# Minibinder variants against transposase OrfAB subunit B

The site on transposase OrfAB subunit B from Morganellaceae posed a problem of mixed chemistry. Its strands and helices set nonpolar side chains among acidic, basic and neutral polar groups, so a binder had to cover greasy surface without stranding polar atoms away from water. All structures and binding outcomes here were computed, and none was measured.

Target sequence: MWVTKPPAGGTSLSPGRERSAGLPSPNRLKQQFSPNAPNTQWCGDMTYIRIHDGWCYLATVIDLFSRRVVGMAISVSPDAELVCRALNNALETRHIKGRLIFHSDQGSQYSSNKFRRLLWRNKIIQSMSRRGHCLDNALMERVFRSLKSEWIPPEGYRDIHDAIRDITQYLGGYYNHIRPHRFNGGISPAEYERQWEEARNVSGIS

Starting minibinder, 67 residues: GSDDERDRERFHELSNEIMEREFERVKAELLPGGELSPEDLAELQTRYYRLRFQVPSFEDLERARRQ

Structure prediction before any mutation:
Amino acid sequence: MWVTKPPAGGTSLSPGRERSAGLPSPNRLKQQFSPNAPNTQWCGDMTYIRIHDGWCYLATVIDLFSRRVVGMAISVSPDAELVCRALNNALETRHIKGRLIFHSDQGSQYSSNKFRRLLWRNKIIQSMSRRGHCLDNALMERVFRSLKSEWIPPEGYRDIHDAIRDITQYLGGYYNHIRPHRFNGGISPAEYERQWEEARNVSGIS
Amino acid sequence: GSDDERDRERFHELSNEIMEREFERVKAELLPGGELSPEDLAELQTRYYRLRFQVPSFEDLERARRQ
């Protein structure tokens, strides 16, 4: 029988399980999904990927200005460390000059003390969608849908090493630099950001 | 034009070939005994992400070439 998601037992991915104590952060992106500059609003999300002996988990960080994937991580454990690694990868590749909002669902990984402290250390403001209301997440689901429908083999990967290699090539290469996006006027996320930088330089805004 | 698209595809193919070789090289360096630890997996990813996310795009290289 075909299984499309991990077996029950991964409590960190169960939105209905009572979370201990952690208060969700307010939704600071409410109805404002069109930032006018990169590195002002990021979103994080997670998904599971089929491998031969079960599942691995992909966390991504996406810049909402361009829909560019700016950070990612893959693990056999869907935990706070996974989403922290994805955020740290983004922080290594991006230069943040001002206020940055990080948006996610209310998943236990994003509500964890470890993740919230990493945000606080980097002066990043946390935003979270309301439980059961995933409209804010539709933009992030499109990236995962594209990966799964366009790239991932129907039978999944042989192992996590193949998943890491292949998904990194898709997101960091094809998706970011080649794949046209209707949101961006038919150009790739990286080209959209490059054109924004050029327009700033030509206009003399410093 | 169609020549730029052809060159872009060729660049992408060459980039992918290089990145596959680098992935296998780093993996072999970290996993000489064939066993994977969570720490080695995280290090493999860190090295591979840096290579993939920090390389110039075809468009960046074309721009530099035309100057």

Each candidate was made from the parent sequence, meaning the best design up to that point, and compared with it. Mutations were always in the binder.

## 1. R8I

Scoring R8I suggested poorer binding to the target. In helix 1, R8 had hydrogen-bonded to the backbone of target H177 and rested against I178. The candidate could not be placed reliably, but isoleucine's inability to make that bond offered a possible explanation. R8 was kept.

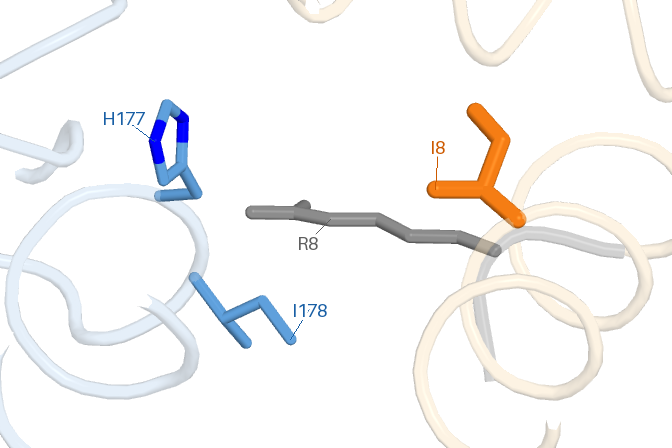
R8I laid onto the parent's pose, with the old side chain in gray, the new one in orange and target H177 and I178 in blue. Only one of the repeated predictions is pictured each time, with dashes for its possible hydrogen bonds; the discussion ignores those that don't recur across predictions.

## 2. Y48D and F53H

Y48D with F53H versus the parent sequence: predicted worse. In helix 2, Y48 had lain against target R165 and T168, and F53 against V69, V70, M72 and G172. No dependable pose emerged. Both mutations put more polar groups on these surfaces, and their effects could not be separated. Neither was retained.

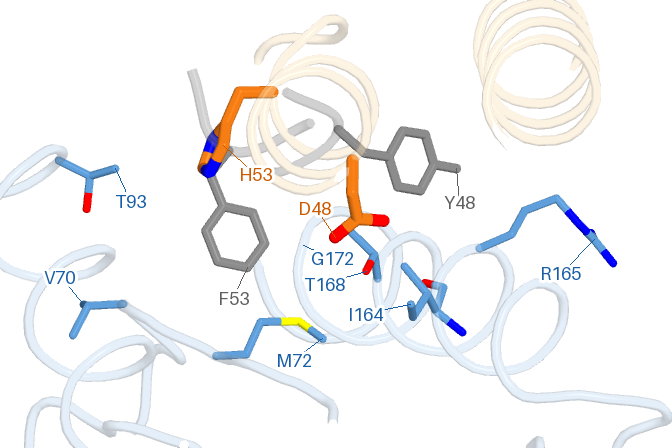
Y48D and F53H laid onto the parent's pose, near target V70, M72, R165, T168 and G172.

## 3. Y49F

With Y49F in place, predicted binding was stronger than for the parent sequence. Y49 in helix 2 had contacted target M72, N89 and T168. Phenylalanine kept these and added strand residues V69, V70 and G71, probably because a ring without a hydroxyl settled more easily on this nonpolar patch. Elsewhere, binder E24 gained a salt bridge to target R165, and R8 lost its bond to target H177. Y49F was carried forward.

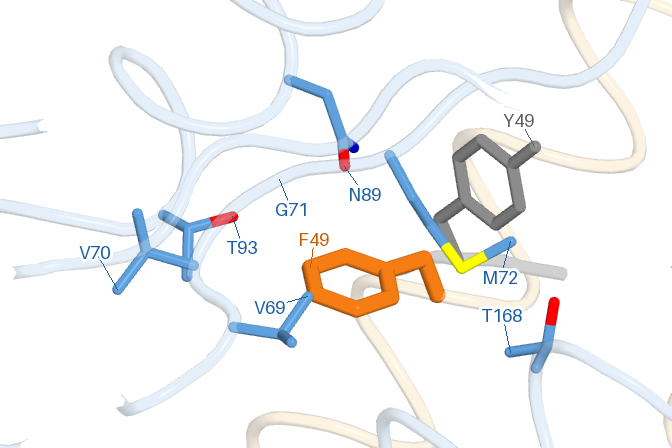
Y49F beside target V69, V70, G71, M72, N89 and T168.

## 4. Y48L

Evaluation of Y48L pointed to poorer predicted binding. Tyrosine had packed against target R165 and T168, whereas the shorter leucine only grazed I164 and T168, a likely cost. Binder R52 gained a backbone hydrogen bond to target H177, while the bridge from E24 to target R165 disappeared. The parent sequence stood.

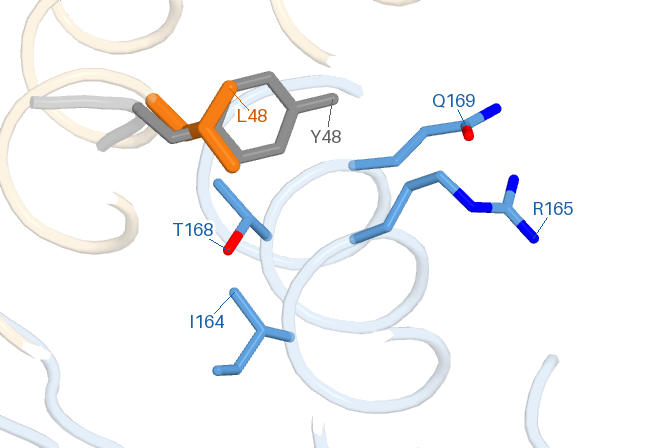
Y48L beside target I164, R165, T168 and Q169.

## 5. Q45M and R63M

Q45M with R63M versus the parent sequence: predicted far worse. Q45 in helix 2 had touched target A73, I74 and I164 and hydrogen-bonded to the I74 backbone. R63 in helix 3 had sat against the like-charged target R194. Methionine would remove that repulsion, but also the glutamine's hydrogen bond. With two mutations and no trustworthy pose, the cause stayed uncertain, and both were dropped.

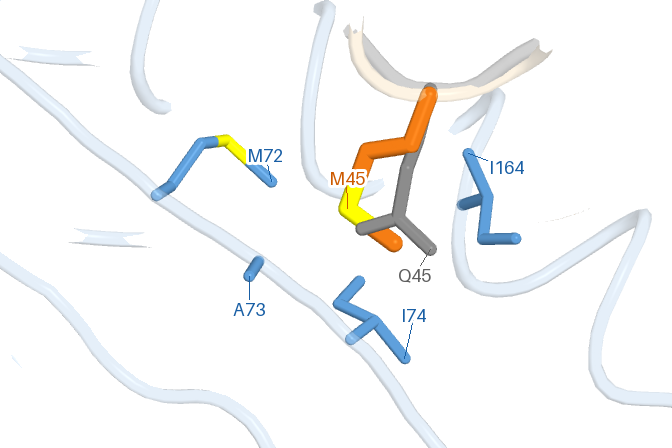
Q45M beside target M72, A73, I74 and I164.

## 6. T46R

With T46R in place, modelled binding was stronger than for the parent sequence. T46 in helix 2 had scarcely reached target N89 and E92. Arginine lay against E92 and formed a salt bridge, so its length and positive charge plausibly accounted for the gain. Binder R52 also picked up target Q169 and a backbone hydrogen bond to H177, although E24 lost its bridge to target R165. T46R joined the parent sequence.

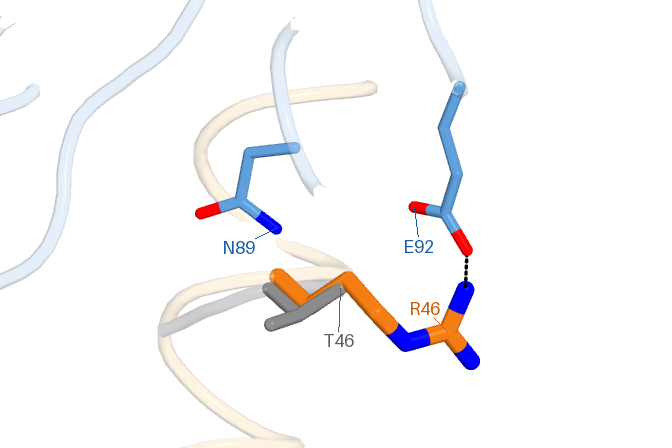
T46R beside target N89 and E92.

## 7. F53L

Scoring F53L suggested poorer binding. In this parent, F53 had packed against target R68, V70 and T93, with backbone hydrogen bonds to R68 and H177. Leucine held only the T93 contact and the bond to R68, and binder F49 lost touch with target T93. These losses may have mattered in this particular background. F53 stayed.

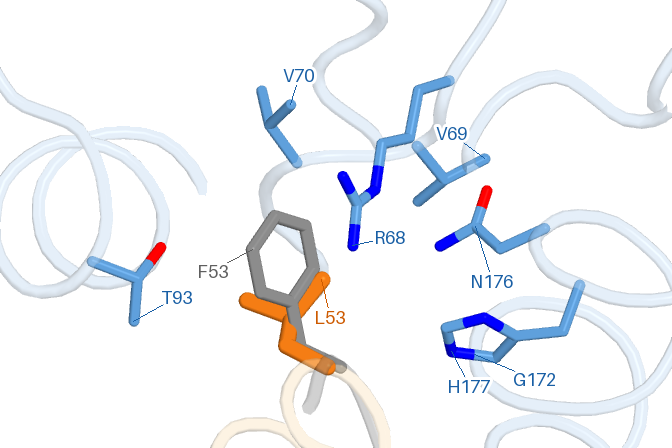
F53L beside target R68, V70, T93 and H177.

## 8. Q45H and Y48F

Q45H with Y48F versus the parent sequence: predicted equivalent. H45 preserved the hydrogen bond to the target I74 backbone and added one to T168. F48 still covered target R165 and T168 and also reached Q169. Each replacement seemed to preserve its predecessor's role, with gains perhaps offset as binder R46 and F49 lost some packing. The parent sequence was unchanged.

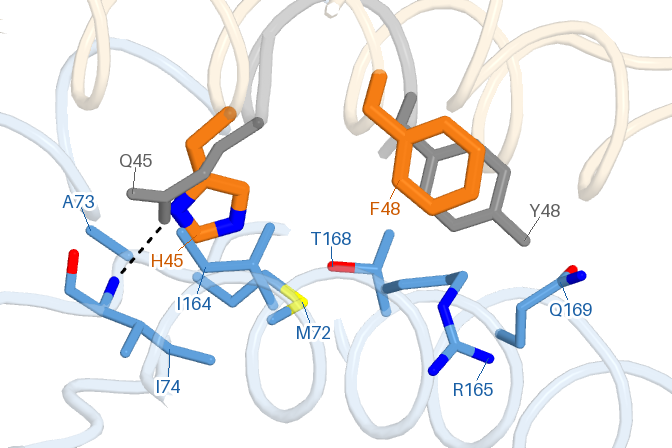
Q45H and Y48F beside target I74, I164, R165, T168 and Q169.

## 9. Y48L

With Y48L in place, now alongside R46, predicted binding was weaker than for the parent sequence. Leucine again traded the ring's packing on target R165 and T168 for glancing contact with I164 and T168. The pose shifted, bringing binder L41 onto target H161 and costing E20 its packing against target R165. Leucine apparently filled this space less well, and Y48 remained.

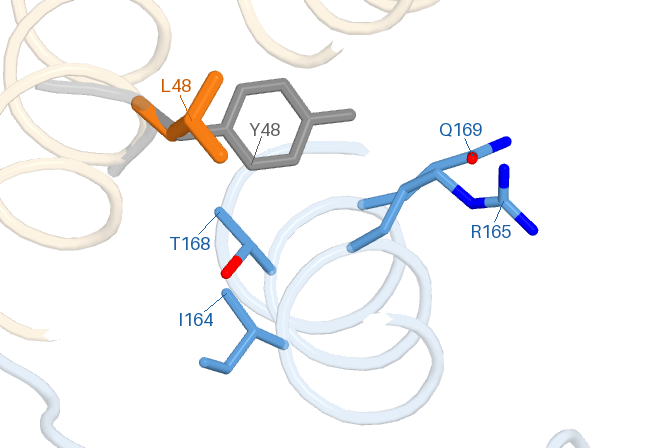
Y48L near target I164, R165, T168 and Q169.

## 10. N16T and Y48D

Evaluation of N16T with Y48D pointed to far poorer predicted binding. N16 in helix 1 had only brushed target Q169, while Y48 had covered target R165 and T168. The candidate had no reliable placement. Both candidates carrying Y48D had now fared badly, casting suspicion on a short, charged group there, though neither isolated it. The pair was discarded.

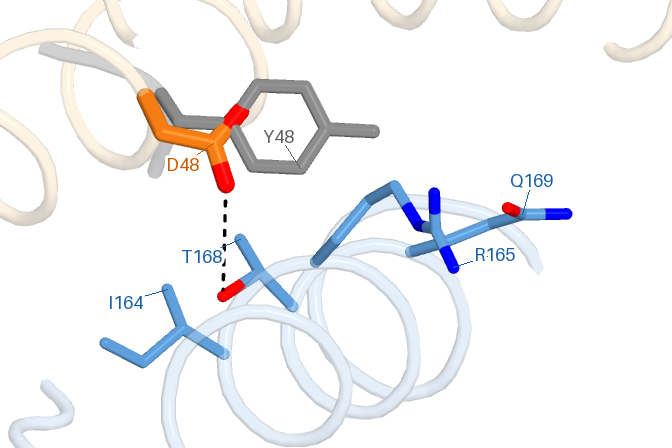
Y48D beside target I164, R165, T168 and Q169.

## 11. R50Y

R50Y versus the parent sequence: predicted worse. R50 in helix 2 had made only marginal contact with target E92, and tyrosine did little more at E92 and T93. Binder N16 and Y48 gained hydrogen bonds to target Q169, but F49 lost target G172, and R52 lost target Q169 and H177. Those rearrangements, or the removal of a positive charge near an acid, may have been responsible. R50 was kept.

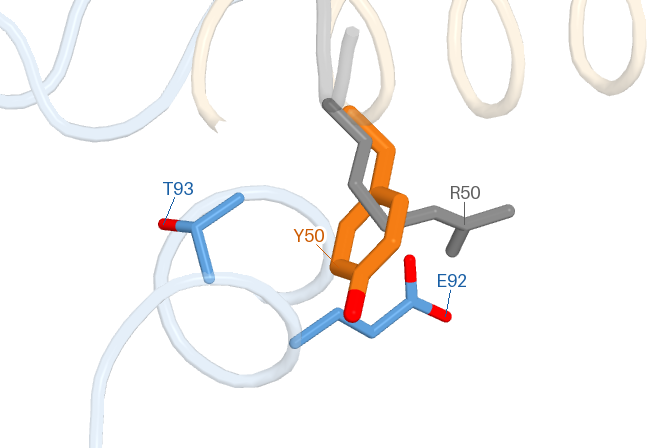
R50Y beside target E92 and T93.

## 12. E20R and F49Y

With E20R and F49Y in place, predicted binding was far weaker than for the parent sequence. E20 in helix 1 had formed a salt bridge with target R165, where arginine would face a like charge. F49Y returned a hydroxyl to the ring covering target V69 through M72, undoing candidate 3. Both could have hurt, but no credible pose was available to show how. Neither was retained.

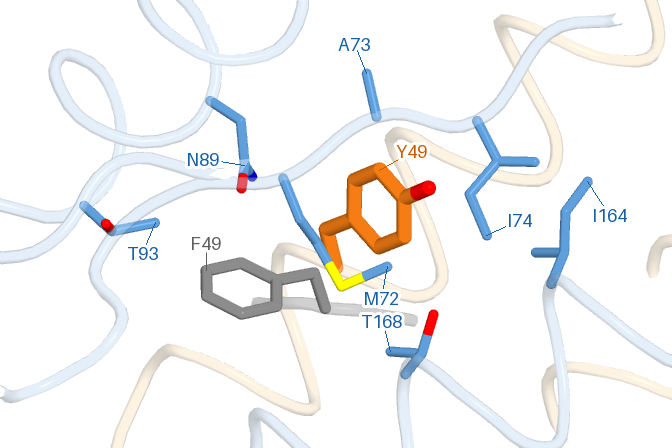
F49Y beside target M72, N89, T93 and T168.

## 13. Y48L and R52M

Scoring Y48L with R52M suggested far better binding. L48 again only skimmed target I164 and T168. In helix 2, M52 kept the arginine's contacts with target T168, Q169 and G172 and its backbone hydrogen bond to H177, and added G173. Helix 1 gained contacts with target E150, I178 and P180, although binder H12, F53 and V55 each gave up an interaction.

Y48L alone had fared worse on this same parent, so the comparison pointed to R52M, at least alongside L48. A flexible, uncharged side chain probably suited the shallow surface over the target's glycines better than arginine did. Both mutations were carried forward.

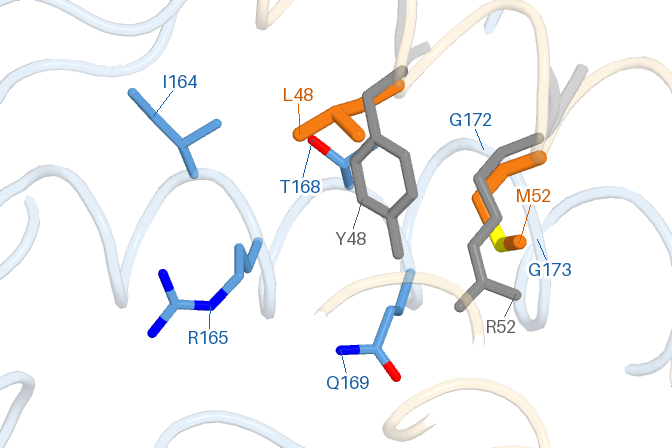
Y48L and R52M beside target I164, T168, Q169, G172 and G173.

## 14. H12R

H12R versus the parent sequence: predicted equivalent. H12 in helix 1 had leaned on target W151 and hydrogen-bonded to D166. Arginine kept the W151 packing, bonded to its backbone and formed a salt bridge with D166. The cost of desolvating and ordering a long, charged side chain may have cancelled these gains. H12 stayed.

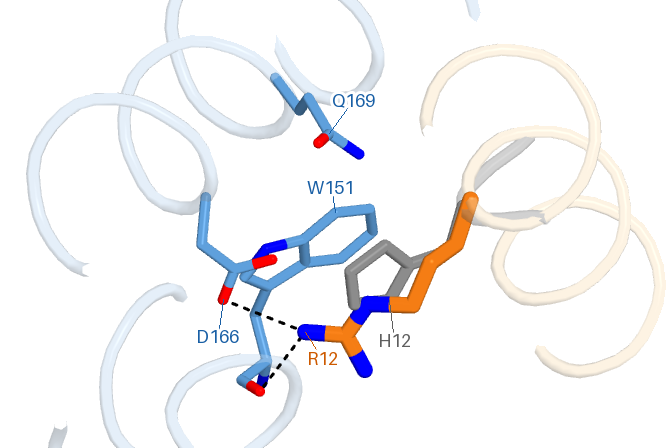
H12R beside target W151, D166 and Q169.

## 15. L31A and F53Q

With L31A and F53Q in place, modelled binding was stronger than for the parent sequence. Loop position 31 had no lasting target contact in either form. F53 had packed against target R68, V70 and T93, whereas glutamine only brushed R68, G172 and H177. Binder P56 gained contact with target H177, but the backbone hydrogen bonds to H177 from binder positions 53 and 55 were lost. The contacts did not explain the improvement, and neither mutation was isolated. Both entered the parent sequence.

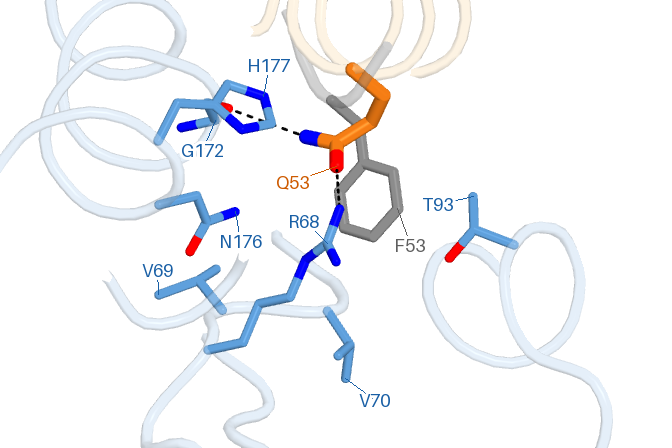
F53Q beside target R68, V70, T93, G172 and H177.

## 16. D7I and L36N

Evaluation of D7I with L36N pointed to poorer predicted binding. Position 7 in helix 1 grazed target Y174 and I178 both before and after. In the loop, asparagine lost the faint contact that L36 had made with target H161. Such small differences gave no clear explanation, and both mutations were dropped.

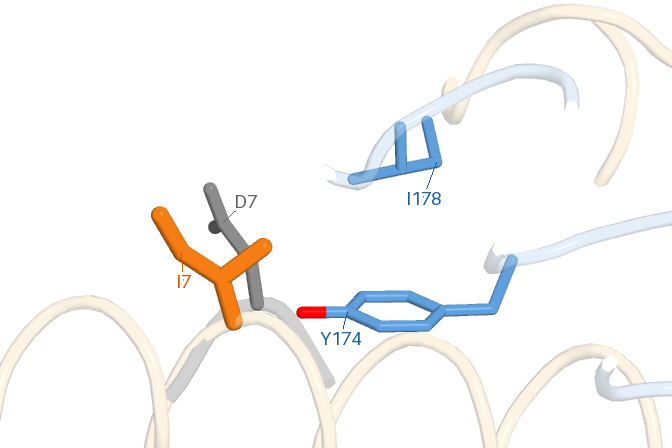
D7I beside target Y174 and I178.

## 17. H12N and F23H

H12N with F23H versus the parent sequence: predicted equivalent. N12 stayed against target W151 and hydrogen-bonded to Q169 instead of D166. Further along helix 1, H23 kept the phenylalanine's contacts with target H161 and R165 and added a hydrogen bond to R165. The preserved packing may explain the tie. The parent sequence stood.

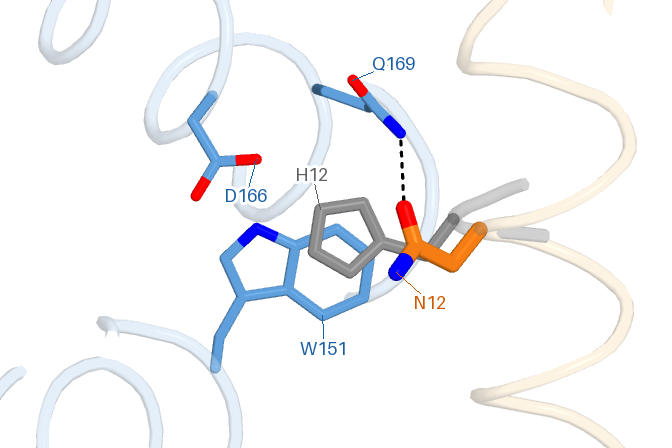
H12N beside target W151, D166 and Q169.

## 18. F58Y

With F58Y in place, predicted binding was weaker than for the parent sequence. Either ring at this helix 3 position rested on target I178, so the contacts left the result unexplained. A hydroxyl in nonpolar surroundings was one possible cost. F58 was kept.

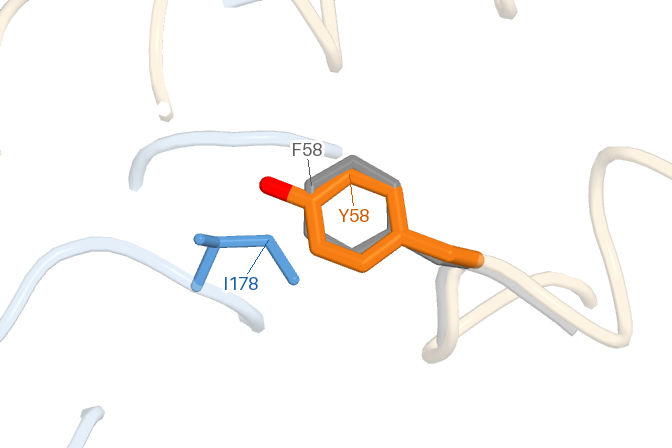
F58Y beside target I178.

## The final design and the target's preferences

Candidate 15 was the best overall, with far better predicted binding than the start and a confidently modelled interface. It carried L31A, T46R, Y48L, Y49F, R52M and F53Q.

Final sequence: GSDDERDRERFHELSNEIMEREFERVKAELAPGGELSPEDLAELQRRLFRLMQQVPSFEDLERARRQ

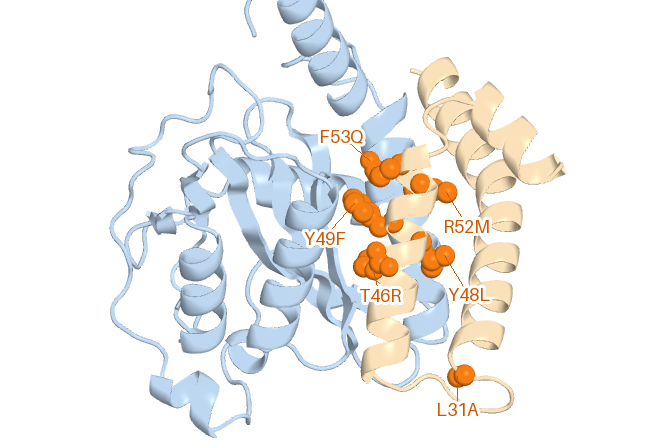
The whole final complex, with the target in pale blue, the binder in pale orange and side chains that differ from the start as orange spheres.

The predictions favored a nonpolar center on binder helix 2, with phenylalanine at 49 on the target strand from V69 to M72, and methionine at 52 over target T168, Q169, G172 and G173. Beside it, they favored arginine at 46 and 50 near target E92. Glutamine or histidine at 45 could supply the hydrogen bond to the target I74 backbone.

Helix 1 extended the modelled interface, with R8 paired to target E150, a polar residue at 12 against target W151, and a ring at 23 over target H161 and R165. Binder F11 and F58 covered target I178. Other preferences depended on context: position 48 did better with an aromatic ring while R52 was present, though leucine was accommodated with M52, and glutamine at 53 was accepted alongside A31.

The predictions argued against adding a hydroxyl at 49 or 58, and against isoleucine at 8, tyrosine at 50 or leucine at 53. Aspartate at 48, methionine at 45 and charge reversal at 20 also looked unfavorable, although each was seen only with a second mutation.